# A nanobody against a Pseudomonas DUF6966 protein

A helical surface that mixes small and aliphatic side chains with charged ones poses a double problem: a binder has to cover the nonpolar patches without stranding the charges beside them. The target here was such a surface, on a DUF6966 domain-containing protein from an unclassified Pseudomonas, and the binder was a nanobody. Every structure and every effect on binding described here was computed, and none was measured.

Target sequence: MTKSISISATMIRMSALLRAGNKYEWAERLDQYRADLPHGYDFALSQIIGLYGGMGSLTDIVLYYDDQPLIDENNEFAELRTRLYELCMQH

Starting nanobody: EVQLVESGGGLVQPGGSLRLSCAASGFTIDDYLMAWFRQAPGKEREFVAESVDSDSTFYGASVVGRFTMSRDDSKNTVYLQMNSLRAEDTAVYYCAAVNVYSVNVEVDYWGQGTLVTVSS

The two are predicted to dock like this:
């Protein structure tokens, strides 16, 4: 199944952007969920999907450097966030 | 021209070892998630291992503990050390590359594959 490598690559880039925006705990969480993919794909997907709801979720993140929003990085992160959700919800 | 070229496949007895190589040309692997997949006859392509850098390597459940993937970015090459081989490891092994900076994250390059046969 090549879909898992697409999910992994998406999460890798999202983690890099999170670190650039000082969201280190979020980056570590994504890295851990990515590490779980080979050991239980459906369970790992459910955990990733669980990041998308509620207050303080993945959808609330805004990336800053030196108290300024990182415009391009936020646009890229939003696109990747959407792509990751779509990949996880595919059959 | 971009290429991924696998090598090192062959016939091996159960319990034996093989080391596969995948050499990249036409691009540098630094910015890529590199992966190994395999496809046994009549089966779907199965994830084996992936590495985004020397410290981040993940394995499929069927091979963890027996296979080791490594990458040498200075040689533009990734490797798969396969130990304790079993008959179910018989497959064509493929190298794959995915650029991690692309918003549209699809497999960018596939190798041609190298055949591994585990048989007594």
């Amino acid at each position: 199944m090549t879909k898992s490598i697409s999910i992994s690559a998406t999460m890798i880039r999202m983690s890099a952007l999170l670190r650039a925006g000082n969201k280190y705990e979020w980056a570590e969480r994504l890295d851990q969920y990515r590490a779980d993919l080979p050991h239980g794909y459906d369970f790992a997907l459910s955990q990733i999907i669980g990041l998308y709801g509620g207050m303080g979720s993945l959808t609330d993140i805004v990336l800053y450097y030196d108290d300024q929003p990182l415009i391009d990085e936020n646009n890229e992160f939003a696109e990747l966030r959407t792509r990751l959700y779509e990949l996880c919800m595919q059959h | 021209e971009v290429q991924l070229v696998e090598s090192g496949g062959g016939l091996v007895q159960p319990g034996g070892s093989l080391r596969l190589s995948c050499a990249a040309s036409g691009f540098t692997i630094d910015d890529y998630l590199m992966a190994w997949f395999r496809q046994a006859p009549g089966k779907e392509r199965e994830f084996v291992a992936e590495s985004v850098d020397s410290d981040s390597t993940f394995y499929g459940a069927s091979v963890v503990g027996r296979f080791t993937m490594s990458r040498d970015d200075s040689k533009n090459t990734v490797y798969l050390q396969m130990n304790s081989l079993r008959a179910e490891d018989t497959a064509v092994y493929y190298c794959a590359a995915v650029n991690v900076y692309s918003v549209n994250v699809e497999v960018d390059y596939w190798g041609q594959g190298t055949l591994v046969t585990v048989s007594s």

Numbering runs sequentially along each chain, without an antibody scheme. In the starting model, the nanobody's CDR1 and CDR3 lay against the target helix bearing Ile5, Ala9 and Ile12, while CDR2 faced target Arg34. Each trial altered the running best, and replacements were carried forward only if the prediction improved.

## The target's N-terminal helix

With Tyr101Gln installed in CDR3, the binder was predicted to be equivalent to the starting design. The tyrosine had rested against target Arg13, which the glutamine only grazed, and binder Val105 lost touch with target Ser6. The aromatic contact therefore seemed dispensable.

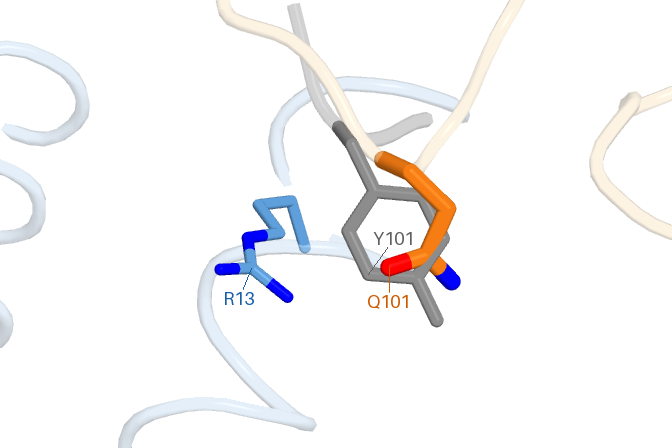
Tyr101Gln beside target Arg13, with the old side chain gray, the new one orange and target residues blue. These views use one predicted model apiece and draw its polar contacts as dashes; some don't hold up in repeat predictions, and the text doesn't count them.

The Leu33Phe/Val103Ile variant was expected to bind far less tightly than the running best. Leu33 in CDR1 had nestled among target Ile5, Ser8, Ala9 and Ile12, while Val103 in CDR3 lay on target Glu79. The variant could not be placed reliably on the target. A rigid ring may have overfilled the leucine's niche, but the two replacements were not tested separately.

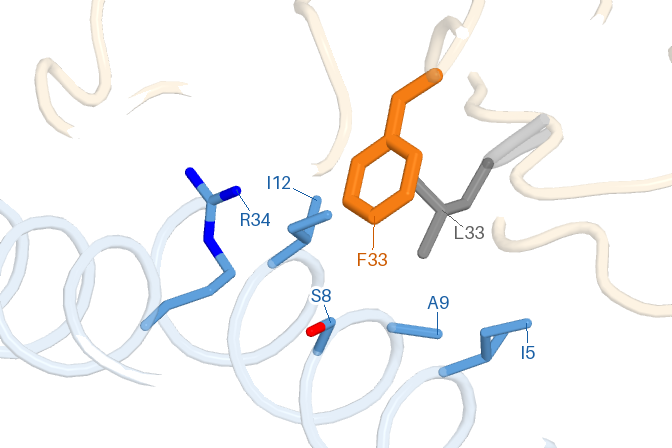
Leu33Phe among target Ile5, Ser8, Ala9, Ile12 and Arg34.

When the binder took on Tyr101Trp, its predicted engagement was severely impaired. The tyrosine's contact with target Arg13 gave way to a model with no dependable binding mode. Since glutamine had been tolerated, the indole was probably too bulky for this spot.

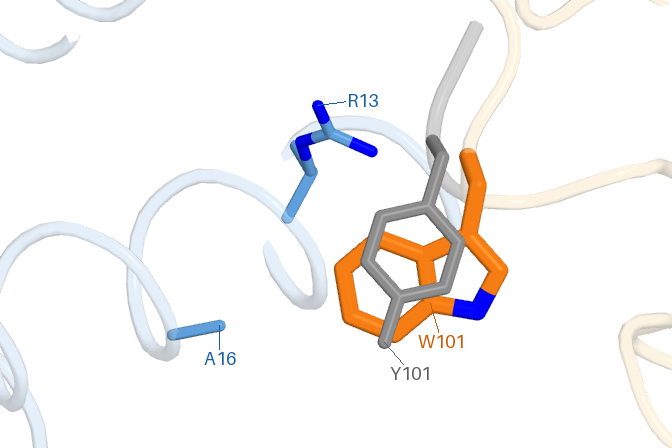
Tyr101Trp near target Arg13 and Ala16.

In comparison to the running best, Ala35Lys in CDR1 showed a large loss of computed affinity. The alanine's methyl had sat against target Ile5, and with lysine the docking became uncertain. A long, charged side chain presumably found neither room nor water there.

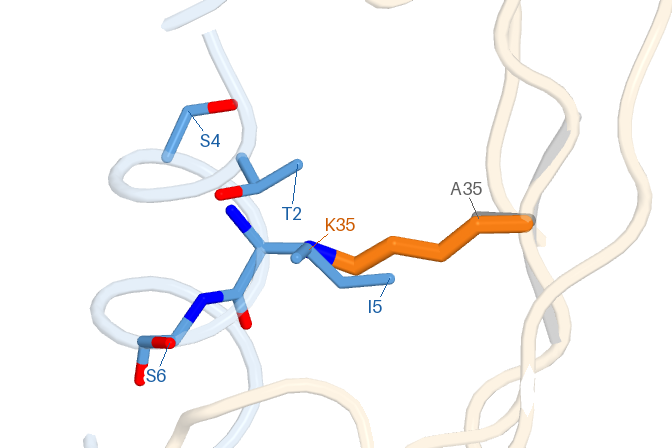
Ala35Lys, overlaid on the earlier pose, near target Thr2, Ser4, Ile5 and Ser6.

## CDR2 and the neighboring CDR1

With Ser56Asp in CDR2, the nanobody was predicted to be a superior binder. The serine's hydrogen bond to target Arg34 became a salt bridge. Binder Glu50 already paired with that arginine, but a guanidinium can serve more than one carboxylate, and the added charge attraction plausibly explained the gain. This variant became the running best.

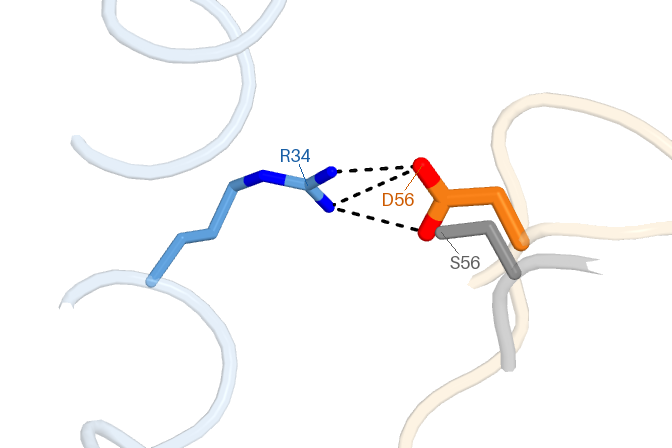
Ser56Asp beside target Arg34.

Taken alone, Asp31Glu in CDR1 was expected to bind about as tightly as the running best. Neither acid made lasting contact with the target, so an extra methylene had little to act on.

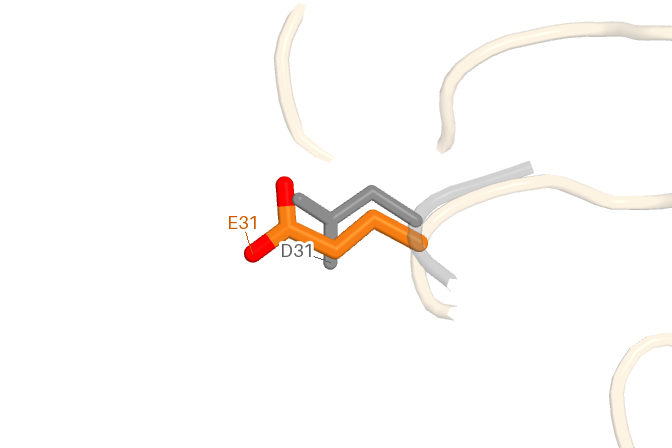
Asp31Glu, with no target residue near enough to be drawn.

Val52Pro in CDR2 sharply impaired the modelled engagement. The valine had leaned on target Ile12, whereas the proline variant found no convincing orientation. Proline is also nonpolar, but it removes a backbone NH and restricts the main chain, which may have distorted the loop.

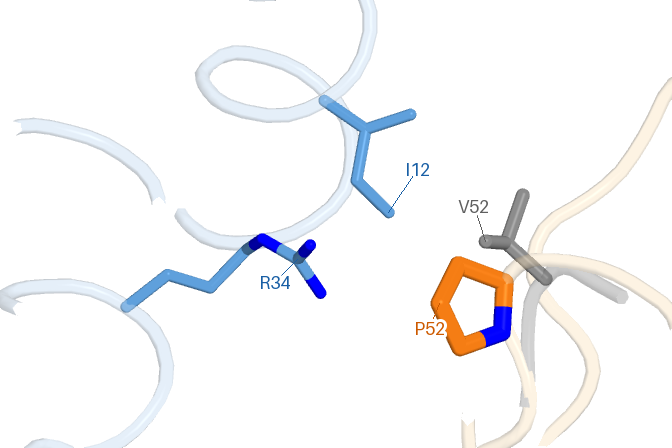
Val52Pro, overlaid on the earlier pose, near target Ile12 and Arg34.

## CDR3 and the helical faces beneath the loops

The binder carrying Tyr59Ile/Val105Pro showed a gain in predicted affinity. Position 59 in CDR2 only skimmed target Pro38 and His39, before and after. In CDR3, Val105 had touched target Leu87 in the running best; Pro105 lay on target Ala9 and Thr10 and kept the backbone hydrogen bond to target Ser6.

Elsewhere, binder Ala61 met target His39 and binder Asn104 met target Arg83, while binder Val100 left target Ala9. The proline may have stiffened CDR3 in a suitable shape, although neither replacement was isolated. Both were carried forward.

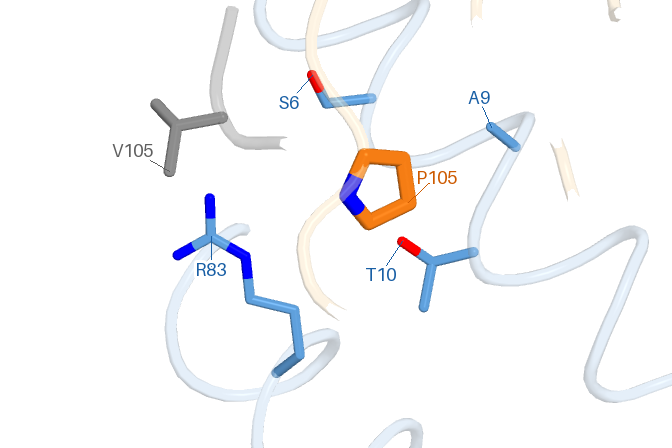
Val105Pro, with the old binder overlaid on the new pose, near target Ser6, Ala9, Thr10 and Arg83.

With Val100Asp in CDR3, the binder was predicted to be far inferior. The valine had covered part of target Ile12, and the aspartate variant yielded no trustworthy complex. The likely cost was stripping water from a carboxylate next to a hydrocarbon surface.

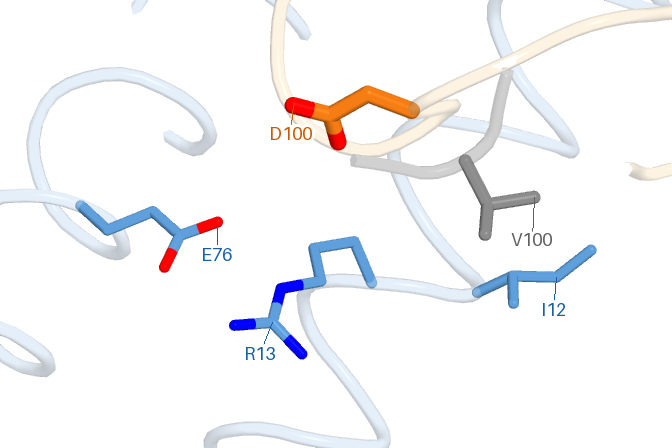
Val100Asp, overlaid on the earlier pose, near target Ile12, Arg13 and Glu76.

The Asn104Tyr variant was expected to hold the target as tightly as the running best. This CDR3 asparagine had both hydrogen-bonded to target Arg83 and lain against it; tyrosine kept only the packing. The broader ring may have compensated, or the hydrogen bond may have been worth little.

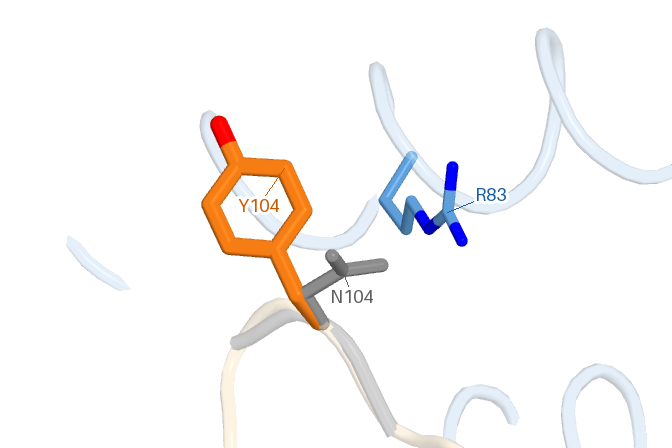
Asn104Tyr beside target Arg83.

Leu33Arg badly impaired the predicted engagement. The leucine's fit among target Ile5, Ser8, Ala9 and Ile12 was replaced by no well-defined arrangement. Arginine brought length and charge to a largely nonpolar niche. Both variants that enlarged this residue fared poorly, consistent with a tight space, though only this one tested it alone.

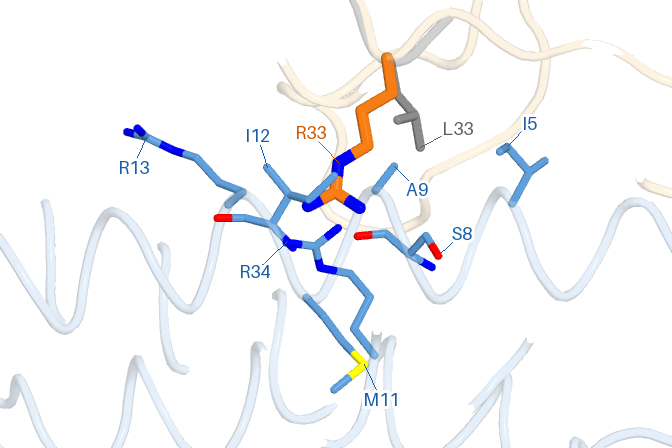
Leu33Arg, overlaid on the earlier pose, among target Ile5, Ser8, Ala9, Ile12 and Arg34.

## Around target Arg34 and the interface rim

In comparison to the running best, Phe58Leu in CDR2 showed a gain in computed affinity. Both side chains lay against target Arg34 and Ala35, so the contacts did not explain the difference. The smaller leucine perhaps fitted more easily beside the salt bridges. This variant became the running best.

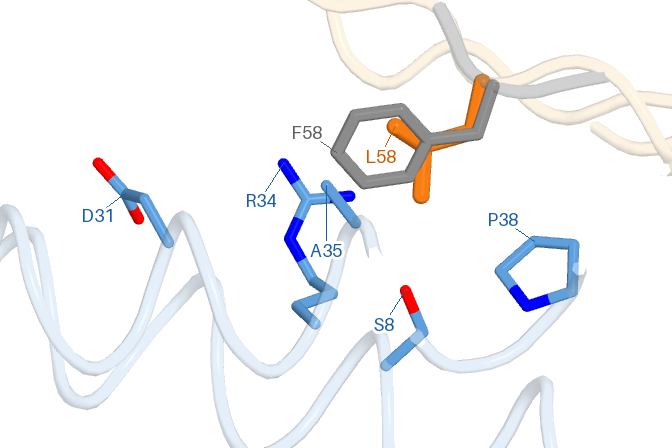
Phe58Leu near target Arg34, Ala35 and Pro38.

With Ile59Ser, the nanobody was predicted to be an equivalent binder. Like isoleucine, serine scarcely reached target Pro38 and His39. This indifference hinted that Pro105 had mattered more in the earlier pair, without establishing it.

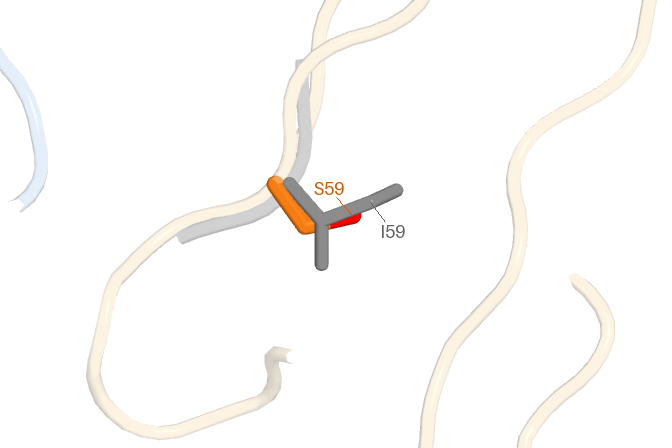
Ile59Ser, with no target residue close enough to appear.

Taken alone, Val103Tyr was expected to bind about as tightly as the running best. The valine, by then resting on target Leu80, gave way to a ring lying against target Glu76 and Glu79. One contact surface was apparently traded for another of similar value.

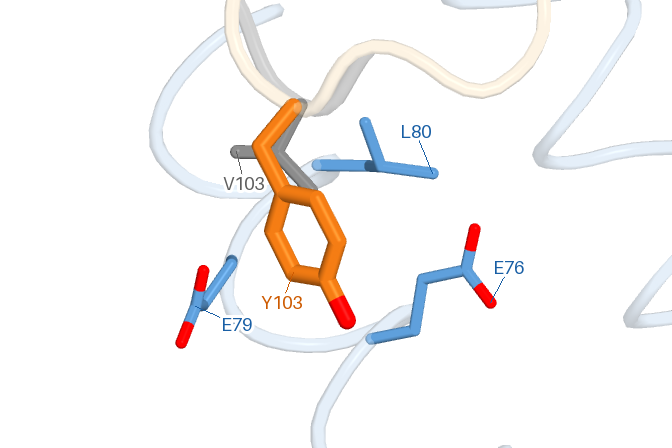
Val103Tyr near target Glu76, Glu79 and Leu80.

When the binder took on Glu50Arg in CDR2, its modelled engagement was greatly impaired. The glutamate had touched target Ile5, hydrogen-bonded to target Ser8 and formed a salt bridge with target Arg34. The arginine variant could not be docked with any certainty, probably because reversing the charge turned that attraction into repulsion.

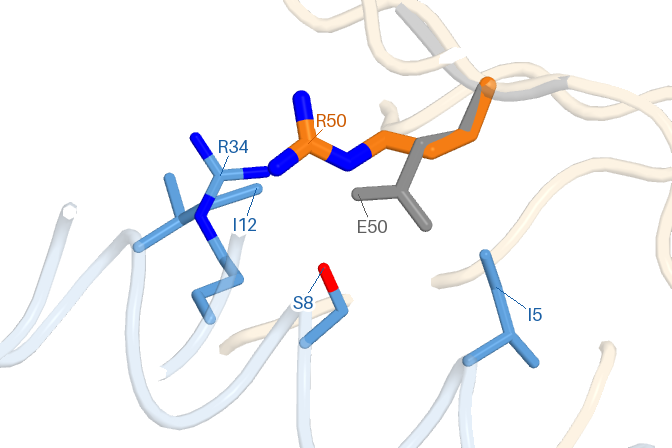
Glu50Arg, overlaid on the earlier pose, near target Ile5, Ser8, Ile12 and Arg34.

## Target Arg13 and the surface under CDR2

The binder carrying Leu58Phe/Tyr101Arg showed a large loss of predicted affinity. Phe58 touched target Arg34 and Ala35 just as leucine had. Arg101 still lay against target Arg13, but now set two positive charges close together, while binder Val100 gained contact with target Ala9 and Ile12. Undoing the favorable leucine and adding repulsion could both have contributed.

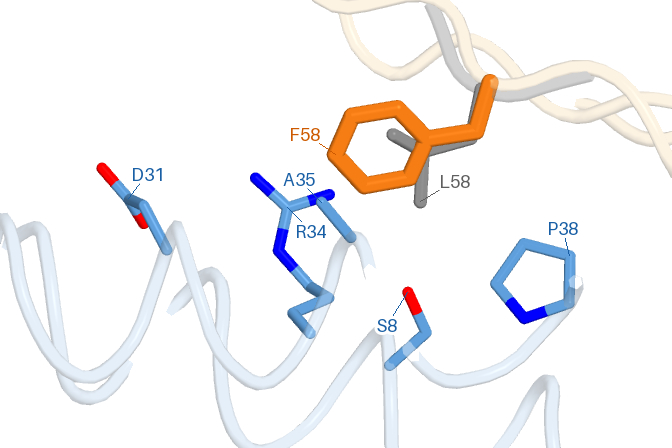
Leu58Phe near target Arg34, Ala35 and Pro38.

With Val52Phe/Tyr101Glu, the binder was predicted to be inferior. Phe52 kept the valine's contact with target Ile12, and binder Val100 picked up target Ala9. Glu101 only brushed target Arg13 and Glu76, giving up the tyrosine's packing without forming a salt bridge. The loss could not be assigned to either replacement alone.

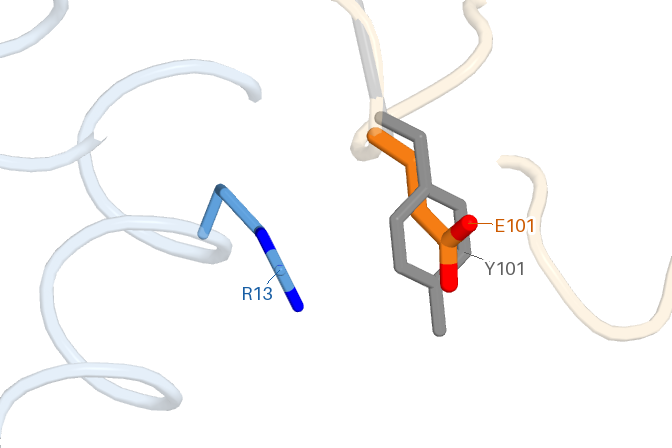
Tyr101Glu beside target Arg13.

## What this target wants from a binder

The overall best carried Ser56Asp/Phe58Leu/Tyr59Ile/Val105Pro. It was predicted to bind far better than the starting nanobody, with a confidently modelled interface.

Final nanobody: EVQLVESGGGLVQPGGSLRLSCAASGFTIDDYLMAWFRQAPGKEREFVAESVDSDDTLIGASVVGRFTMSRDDSKNTVYLQMNSLRAEDTAVYYCAAVNVYSVNPEVDYWGQGTLVTVSS

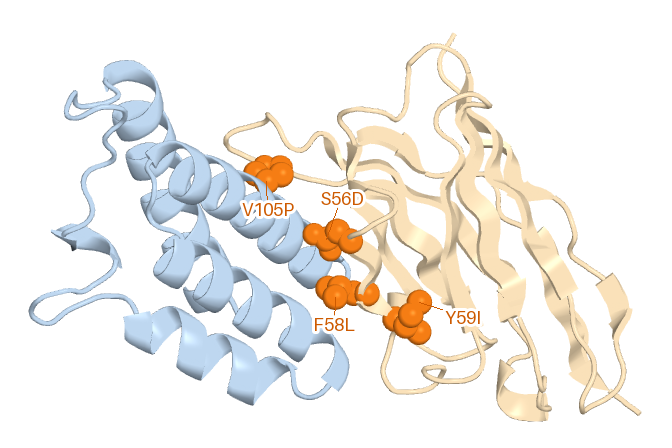
The final complex, with the target pale blue, the binder pale orange and the side chains that differ from the start as orange spheres.

The predictions favored compact, nonpolar side chains against the target helix bearing Ile5, Ala9 and Ile12: leucine at binder position 33, alanine at 35 and valine at 52 and 100. They disfavored charge at 33, 35 and 100, and proline at 52. Phenylalanine at 33 or 52 was suspect, though tested only in pairs.

Around target Arg34, they favored the binder's acidic Glu50 and Asp56, with leucine preferred to phenylalanine at 58. Along target Ser6, Ala9 and Thr10, they supported binder Pro105, subject to its having arrived together with Ile59.

Binder positions 31, 59, 103 and 104 tolerated the single replacements tried, and 101 accepted tyrosine or glutamine. The predictions argued against tryptophan at 101 and against arginine facing a target arginine, clearly at 50 and tentatively at 101.